The surface that the binder covered on its target, a DUF5666 domain-containing protein from Pseudomonadota, was made up of strands, neighbouring loops and part of a helix. It offered a mixture of hydrophobic and polar side chains, along with an acidic C-terminal tail.

The target sequence was: MKRLSLAVIAAGVLTLPAWGHHSHGNYTMTEYVNLEGTVTELHWINPHIWIYLEVTDESGESAIWALEAAGASGLARQGITQDMVQAGDKISVRCHHLRDRSNGCLLGFLTPEGGEEREWD

The binder was a nanobody with the starting sequence: QVQLVESGGGLVQAGGSLRLSCAASGSISSISVMGWYRQAPGKERELVAAIKLRIGITYYADSVKGRFTISRDNAKNTVYLQMNSLKPEDTAVYYCAALDGRRGYEYWGQGTQVTVSS

Predicted starting complex, target first:
Amino acid sequence: MKRLSLAVIAAGVLTLPAWGHHSHGNYTMTEYVNLEGTVTELHWINPHIWIYLEVTDESGESAIWALEAAGASGLARQGITQDMVQAGDKISVRCHHLRDRSNGCLLGFLTPEGGEEREWD
Amino acid sequence: QVQLVESGGGLVQAGGSLRLSCAASGSISSISVMGWYRQAPGKERELVAAIKLRIGITYYADSVKGRFTISRDNAKNTVYLQMNSLKPEDTAVYYCAALDGRRGYEYWGQGTQVTVSS
């Protein structure tokens, strides 16, 4: 296991939720990238929910991705509820990658394993 | 195919306002995001503002937050950029962009010039 890579990613990810960053100039709003992985943590809050996803690449390396989405109240109005995604769940997402290509993404669409794709941001 | 047509650019004095429009036509039923990018001479193209068409959530570059407002009129398939308190550094060609939520294809308009004189 590559201890240093995981520690760096986790530390960077942990600082984002405390800030509630509202500038989205850092995301590439003209593309979707595809990620598939296992949810490690979910924060169901306003103004943005956060989902942390463990993604394993083709080389077998794992990394934690921070997924930002709409707020809990906005999603609830659309019929998307807290129990639809939990830690341990496998999901697929289409999302807007950070411009600097680090492990951050702004959600577009989320598909639970065996479920239907829905728009989460 | 999706066509994006920008309008509303022009010359304005610093402190003034302009409203840009981008009308979308063609196969637009699955367009999920529309927005504005700008490119000044010698600089990289940068995001100005974007809006998620179904949900209505908006996103802004730090440099324009509080001065610019993106909005939509879904009945007309049009998004707007209201630009207030314009500064000379806002001078650029402004491009409308759209992202297809089903296929992931991006579309761009031809651009409209905004020039802010001091």

All structures and changes in binding were predicted by computer, and none was measured in the laboratory. Residues are numbered sequentially along each chain, not by an antibody scheme. Each trial edited the reference, meaning the best design so far, and was compared with it.

Trial 1 made the edits S32T+L99W. In the binder's CDR1, Ser32 had hydrogen-bonded to target Tyr32, while Leu99 in CDR3 had rested against target Thr30, Glu31 and Tyr32. Next to the reference, the variant was predicted to bind far worse. The binder shifted, the new threonine lacked the hydrogen bond, and the tryptophan kept only Thr30 among leucine's partners. The indole may have been too bulky for this loop, although either edit could have caused the loss.

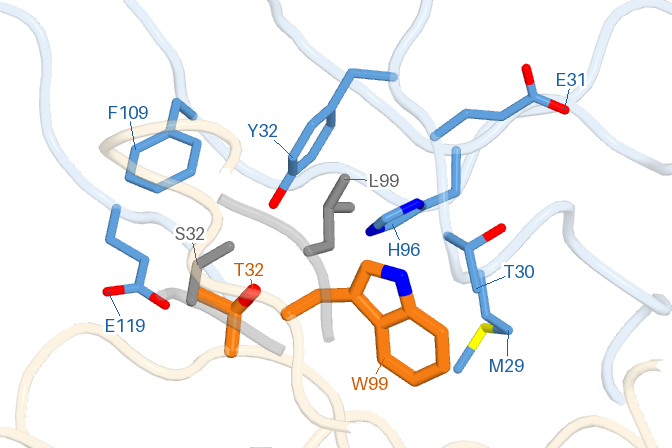
S32T+L99W near target Thr30, Glu31 and Tyr32, with old side chains in gray, new ones in orange and target residues in blue. These views use one predicted model apiece and draw its polar contacts as dashes; the description keeps to bonds found in a majority of the models.

Trial 2 tested I55D+I57V in CDR2. Binder Ile55 had touched target Gln78, Glu119 and Asp121, and binder Ile57 had touched target Ala70. The pair made predicted binding much weaker. The variant could not be placed reliably on the target. An aspartate beside the acidic tail would plausibly be repelled, but its effect was not separated from that of shortening Ile57.

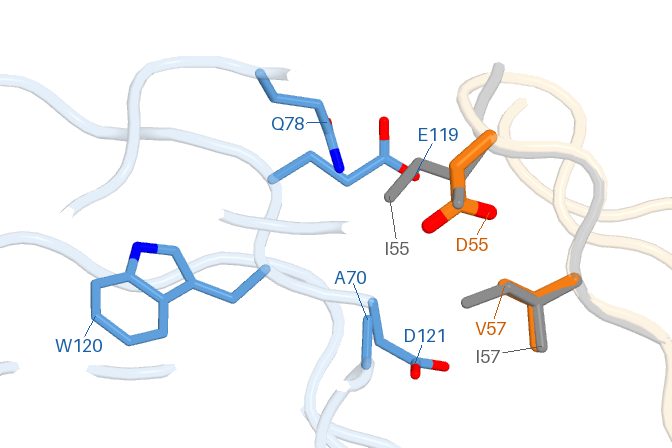
I55D+I57V laid onto the reference pose, with target Ala70, Gln78, Glu119 and Asp121.

Trial 3 combined K52R+A97L. Lys52 in CDR2 had formed a salt bridge with target Asp121, hydrogen-bonded to the backbone of target Leu107 and leaned on target His96. Ala97 in CDR3 had only grazed target Thr30. With these edits, the design was modelled as a far poorer binder than the reference. No dependable binding arrangement emerged. Arginine keeps the charge, but its broad guanidinium group may not fit where lysine's compact amine did. The leucine may also have contributed.

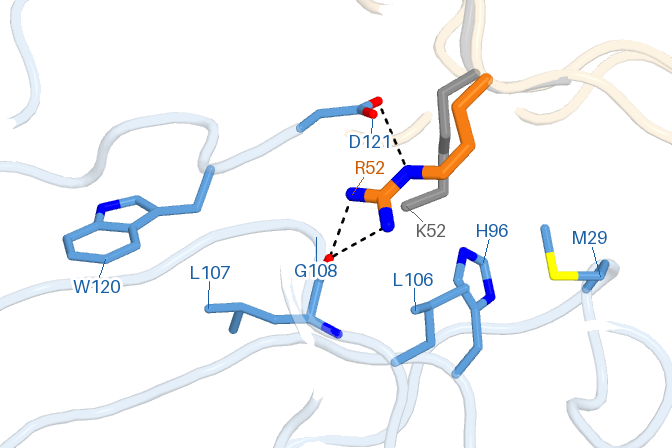
K52R with target His96, Leu107 and Asp121.

Trial 4 introduced S32V+R54H. Binder Ser32 had bonded to target Tyr32. Arg54 in CDR2 had hydrogen-bonded to target Gln78 and to the backbone of target Glu119, whose side chain it met in a salt bridge. Carrying both edits, the binder was expected to attach much less firmly. Its position became uncertain. Valine has no hydroxyl, and histidine is shorter than arginine and mostly neutral, so polar contacts probably suffered at both sites.

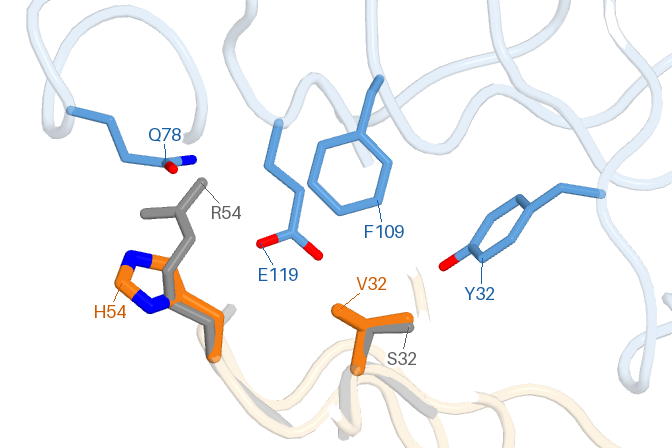
S32V+R54H superimposed on the reference pose, with target Tyr32, Gln78 and Glu119.

Trial 5 made the single edit A50N in CDR2, where alanine had sat against target Met29. For this variant, computed affinity fell sharply. No trustworthy complex was obtained. The likely explanation is that a methyl group suited the close, nonpolar contact with methionine, whereas a larger amide would need more room and hydrogen-bonding partners.

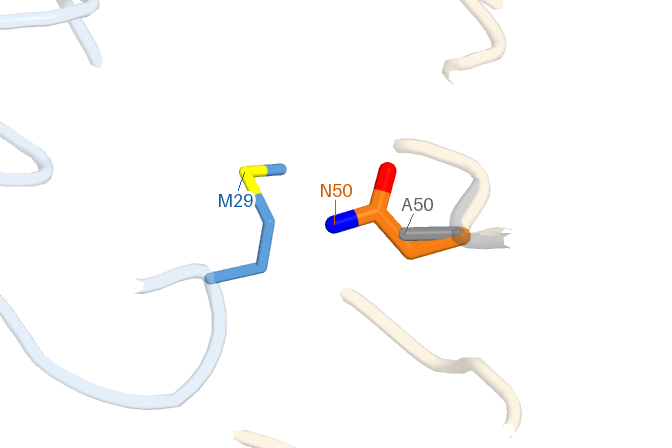
A50N laid onto the reference pose beside target Met29.

Trial 6 tested R102L in CDR3, where arginine had made only glancing contact with target Arg94. With R102L in place, the binder was predicted to bind better. Leucine was just as peripheral, but the binder's framework Tyr37 gained a hydrogen bond to the backbone of target Met29. Removing a positive charge near Arg94 may have eased repulsion, though the local contacts did not explain the gain. This variant became the reference.

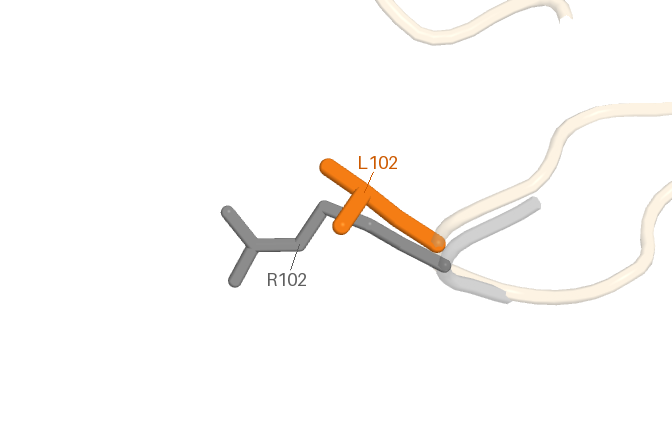
R102L, with no target residue close enough to be drawn.

Trial 7 paired S32D+R54L, replacing the binder's partner for target Tyr32 and its partner for target Gln78 and Glu119. Next to the new reference, the variant bound far worse in the prediction. Its contacts could not be assigned with confidence. Leucine cannot reproduce arginine's polar bonds, and together the edits made the binder more negative, which probably suited the acidic tail poorly.

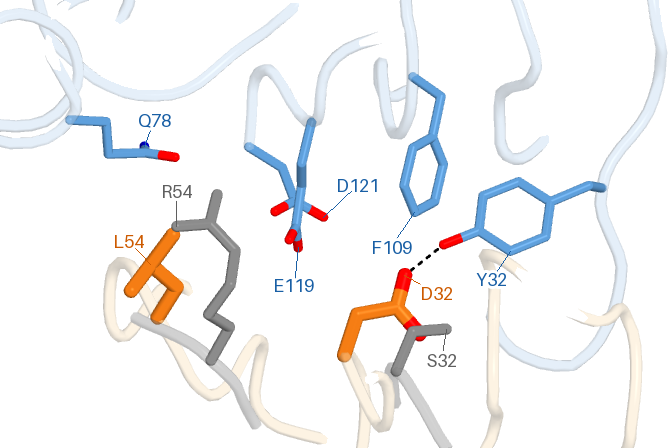
S32D+R54L with target Tyr32, Gln78 and Glu119.

Trial 8 made I55L+A97M. In the reference, binder Ile55 had touched target Gln78 and Asp121, and binder Ala97 had scarcely reached target Thr30. The edits made predicted binding stronger. Leucine kept isoleucine's partners, while methionine extended to lie against target Met29 and Thr30. Elsewhere, binder Arg54 lost its salt bridge to target Glu119, and binder Tyr59 lost contact with target Met29. The long, flexible methionine may have compensated by filling space beside the loop, although neither edit was tested alone. Both were carried forward.

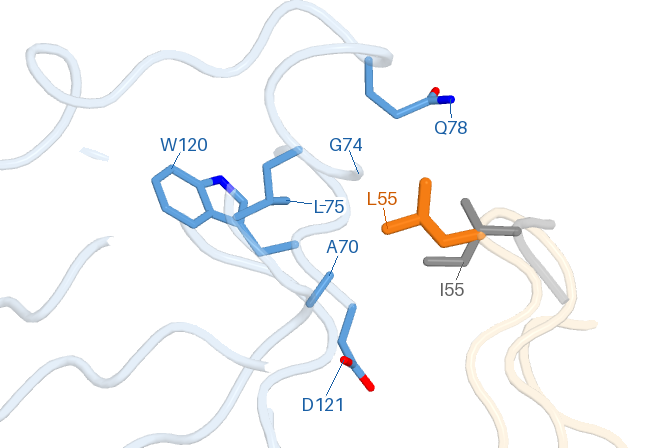
I55L with target Ala70, Leu75, Gln78 and Asp121.

Trial 9 examined R54Y+D100T. Binder Arg54 had still hydrogen-bonded to target Gln78 and lain along target Glu119, while Asp100 in CDR3 had brushed target Tyr32. The result was computed to be a much poorer binder than the reference. It had no well-defined placement. A rigid, neutral ring may have been unable to follow arginine's path, but an effect of D100T on the shape of CDR3 could not be excluded.

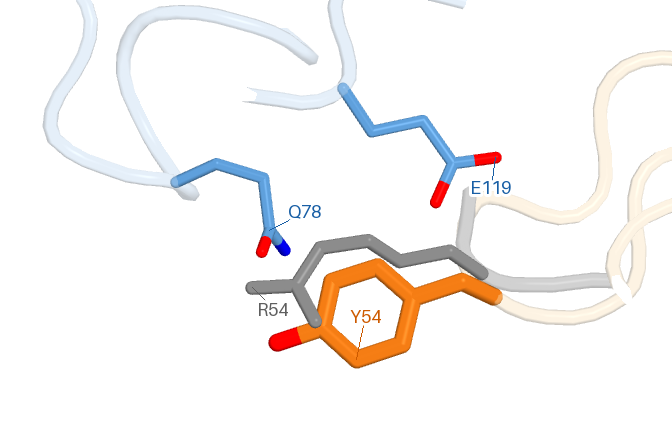
R54Y overlaid on the reference pose, with target Gln78 and Glu119.

Trial 10 changed adjacent binder residues with R54K+L55Y. Arg54 had engaged target Gln78 and Glu119, and Leu55 had touched target Gln78 and Asp121. Carrying this pair, the binder was expected to hold on far less firmly. The modelled complex was unreliable. Lysine may have lacked arginine's reach, or the tyrosine may have been poorly accommodated, and the trial could not distinguish the two.

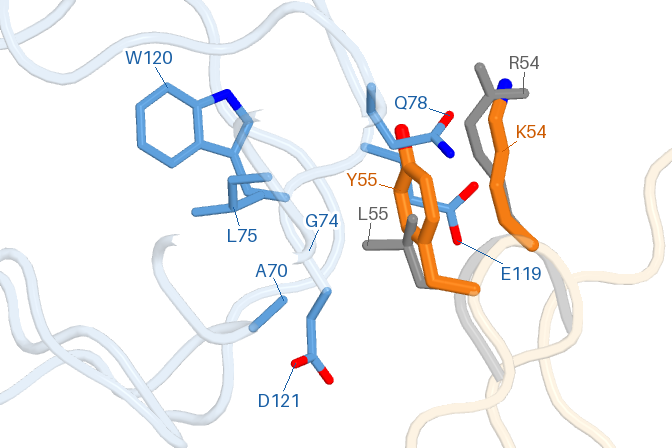
R54K+L55Y laid onto the reference pose, with target Leu75, Gln78, Glu119 and Asp121.

Trial 11 tested L99V alone, at the binder leucine that had spanned target Thr30, Glu31 and Tyr32. Predicted affinity dropped steeply relative to the reference. No convincing docking remained. Valine is also hydrophobic, but it is shorter and branches nearer the backbone, which suggested that this contact depended on length and shape as well as nonpolar character.

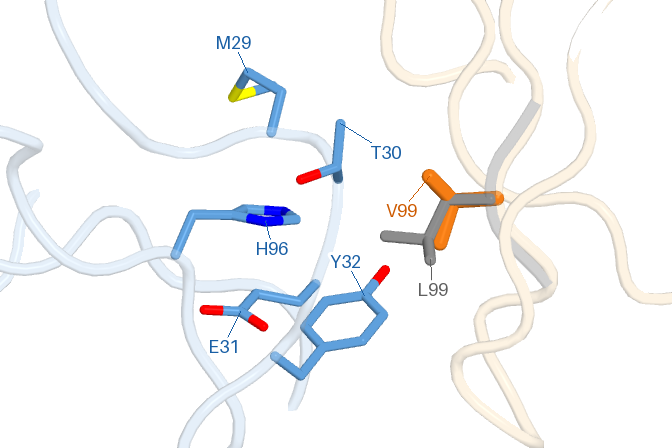
L99V superimposed on the reference pose, with target Thr30, Glu31 and Tyr32.

Trial 12 introduced S32L+Y59M. Binder Ser32 had bonded to target Tyr32, while Tyr59 in CDR2 had rested on target His48 and Leu106 and hydrogen-bonded to target Asp121. With these edits in place, the binder was predicted to bind far worse. Its orientation was unresolved. Each edit removed a hydroxyl that had bonded to the target, so either loss could plausibly account for the result.

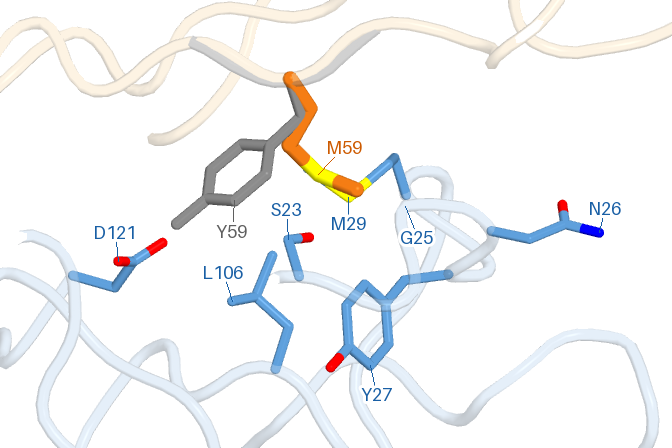
Y59M laid onto the reference pose, with target Met29, Leu106 and Asp121.

Trial 13 combined S32K+I57V, at the binder residues that had met target Tyr32 and Ala70, respectively. Beside the reference, the variant was modelled as binding much worse. Its new contacts were uncertain. Lysine was probably too long to mimic serine's close hydrogen bond, and valine may have fallen short of Ala70, but neither effect was isolated.

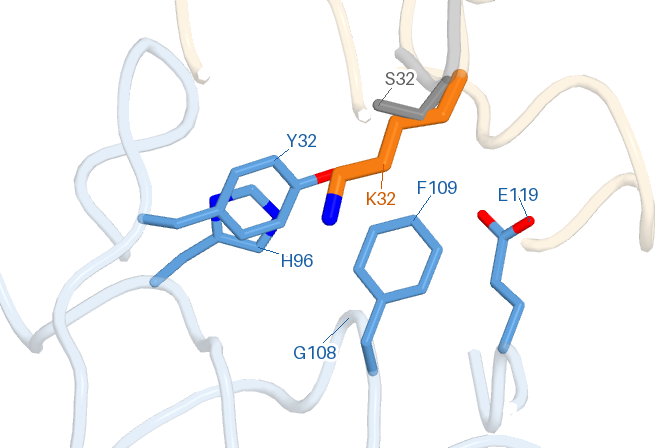
S32K overlaid on the reference pose, with target Tyr32, Phe109 and Glu119.

Trial 14 made R54Q+G101W. Binder Arg54 had contacted target Gln78 and Glu119, and Gly101 in CDR3 had hydrogen-bonded through its backbone to target Arg94. The edits greatly weakened computed binding. The binder could not be positioned with confidence. Glycine permits backbone conformations that tryptophan disfavours, so the loop may have been distorted, while glutamine gave up arginine's charge and length.

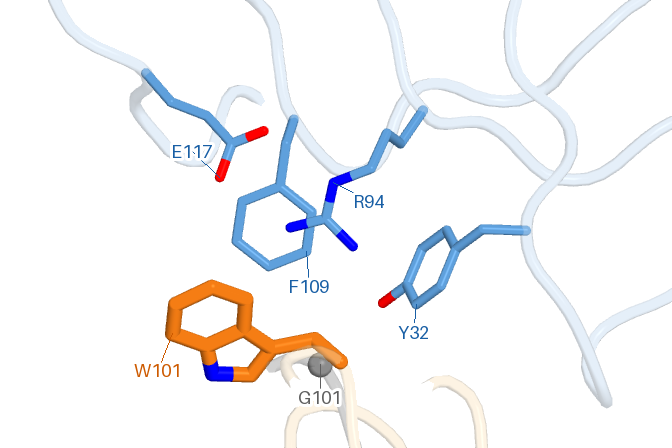
G101W laid onto the reference pose, with target Tyr32, Arg94 and Phe109.

Trial 15 tested L55R+M97G. Binder Leu55 had touched target Gln78 and Asp121, and binder Met97 had covered target Met29 and Thr30. The prediction was for a far poorer binder than the reference. Arginine kept contact with Gln78 and hydrogen-bonded to the backbone of target Glu119, but glycine made no consistent contact. The added polar bond apparently did not make up for the nonpolar packing given up.

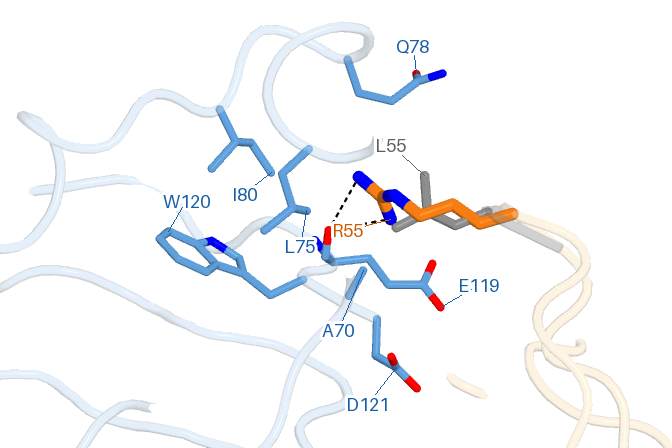
L55R with target Gln78, Glu119 and Asp121.

Trial 16 made K52Y alone. Binder Lys52 had lain against target Met29 and His96, bonded to the backbone of target Leu107 and paired with target Asp121. Carrying tyrosine there, the binder was expected to attach much less firmly. No reliable interface was found. A bulky, neutral ring cannot form the salt bridge, and the result suggested a need for lysine's slender shape, its charge or both.

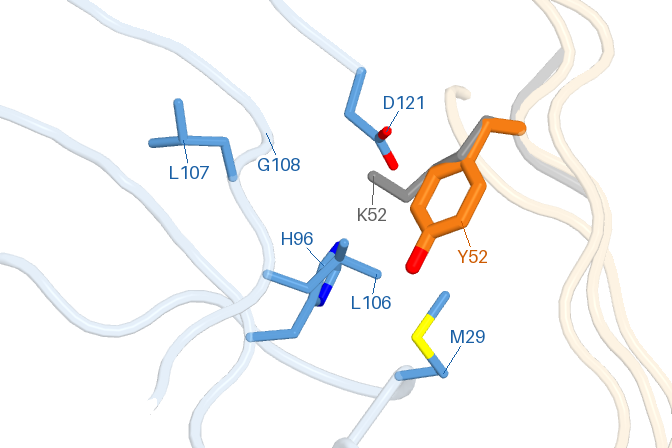
K52Y superimposed on the reference pose, with target Met29, His96, Leu107 and Asp121.

Trial 17 introduced L99G, removing the binder side chain that had met target Thr30, Glu31 and Tyr32. For this variant, modelled affinity fell far below that of the reference. Glycine held no lasting contact, and binder Lys52 parted from target His96, although binder Glu106 settled against target Thr30. Together with the valine result, this suggested that leucine's full side chain was needed to support the binder against the loop.

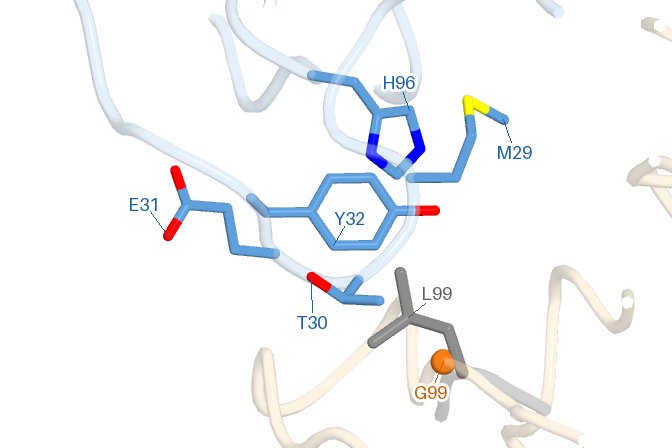
L99G with target Thr30, Glu31, Tyr32 and His96.

Trial 18 paired L55F+E106N. Binder Leu55 had touched target Gln78 and Asp121, while Glu106 in CDR3 had only skimmed target Thr30. With the pair in place, the binder was predicted to bind better. Phenylalanine kept leucine's partners and also reached target Ala70, Gly74, Leu75 and Trp120. Asparagine hydrogen-bonded to the backbone of Thr30, while binder Lys52 lost contact with target His96. The ring probably filled a largely hydrophobic hollow between helix, strand and tail, though the gain could not be assigned to either edit alone. The contrast with trial 10 might reflect tyrosine's hydroxyl or the accompanying R54K. This variant became the reference.

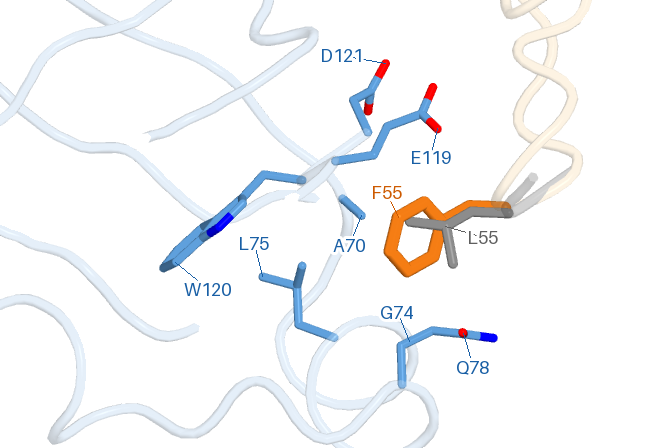
L55F with target Ala70, Gly74, Leu75, Gln78, Trp120 and Asp121.

Trial 19 tested M97Y+N106T. Binder Met97 had rested on target Thr30, and binder Asn106 had bonded to that residue's backbone. Next to the reference, the variant was predicted to bind worse. Threonine kept the bond and added packing against Thr30, while tyrosine touched target Met29 and Thr30 and bonded to the Met29 backbone. Binder Tyr37 and Tyr59 also gained contacts with Met29, whereas binder Lys52 lost its own. These contacts did not readily explain the decline, and the edits were not kept.

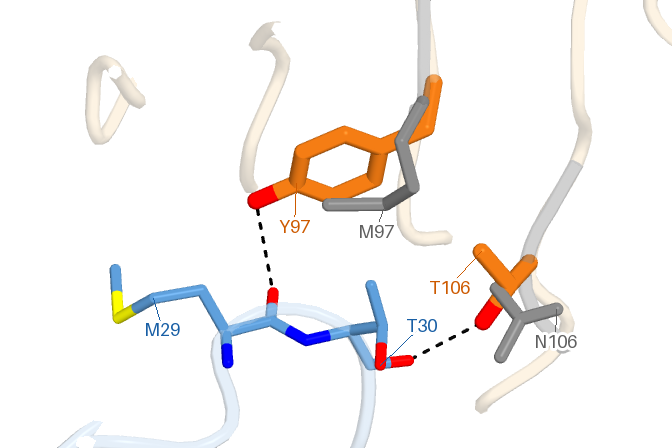
M97Y+N106T with target Met29 and Thr30.

The best design was therefore that of trial 18, which differed from the start by I55F+A97M+R102L+E106N. It was predicted to bind far better than the starting nanobody, and its interface was modelled with confidence.

Its sequence was: QVQLVESGGGLVQAGGSLRLSCAASGSISSISVMGWYRQAPGKERELVAAIKLRFGITYYADSVKGRFTISRDNAKNTVYLQMNSLKPEDTAVYYCMALDGLRGYNYWGQGTQVTVSS

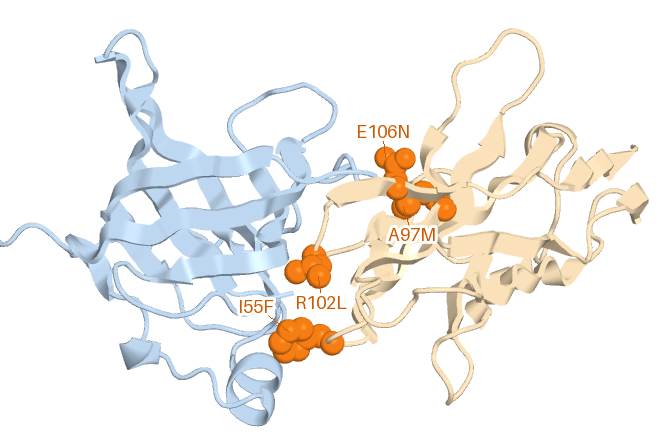
The whole final complex, with the target in pale blue, the binder in pale orange and the side chains that differ from the start as orange spheres.

Against this target, the predictions favored keeping a set of polar anchors on the binder: Lys52 and Tyr59 for target Asp121, Arg54 for target Gln78 and Glu119, Ser32 for target Tyr32, and the Gly101 backbone for target Arg94. Every variant that replaced one fared far worse, although only Lys52 was tested alone. Around these anchors, they favored nonpolar side chains of matching size, most clearly a small Ala50 against target Met29 and Leu99 against the target loop from Thr30 to Tyr32. Paired edits also supported, on the binder, an aromatic Phe55 beside the target helix, a retained Ile57, a flexible Met97 and a neutral, hydrogen-bonding Asn106. Leucine was preferred to arginine at binder position 102. The predictions argued against shrinking binder Leu99 or putting a larger polar group at position 50 and, less directly, against placing a charge at position 55 or stripping the side chain from position 97.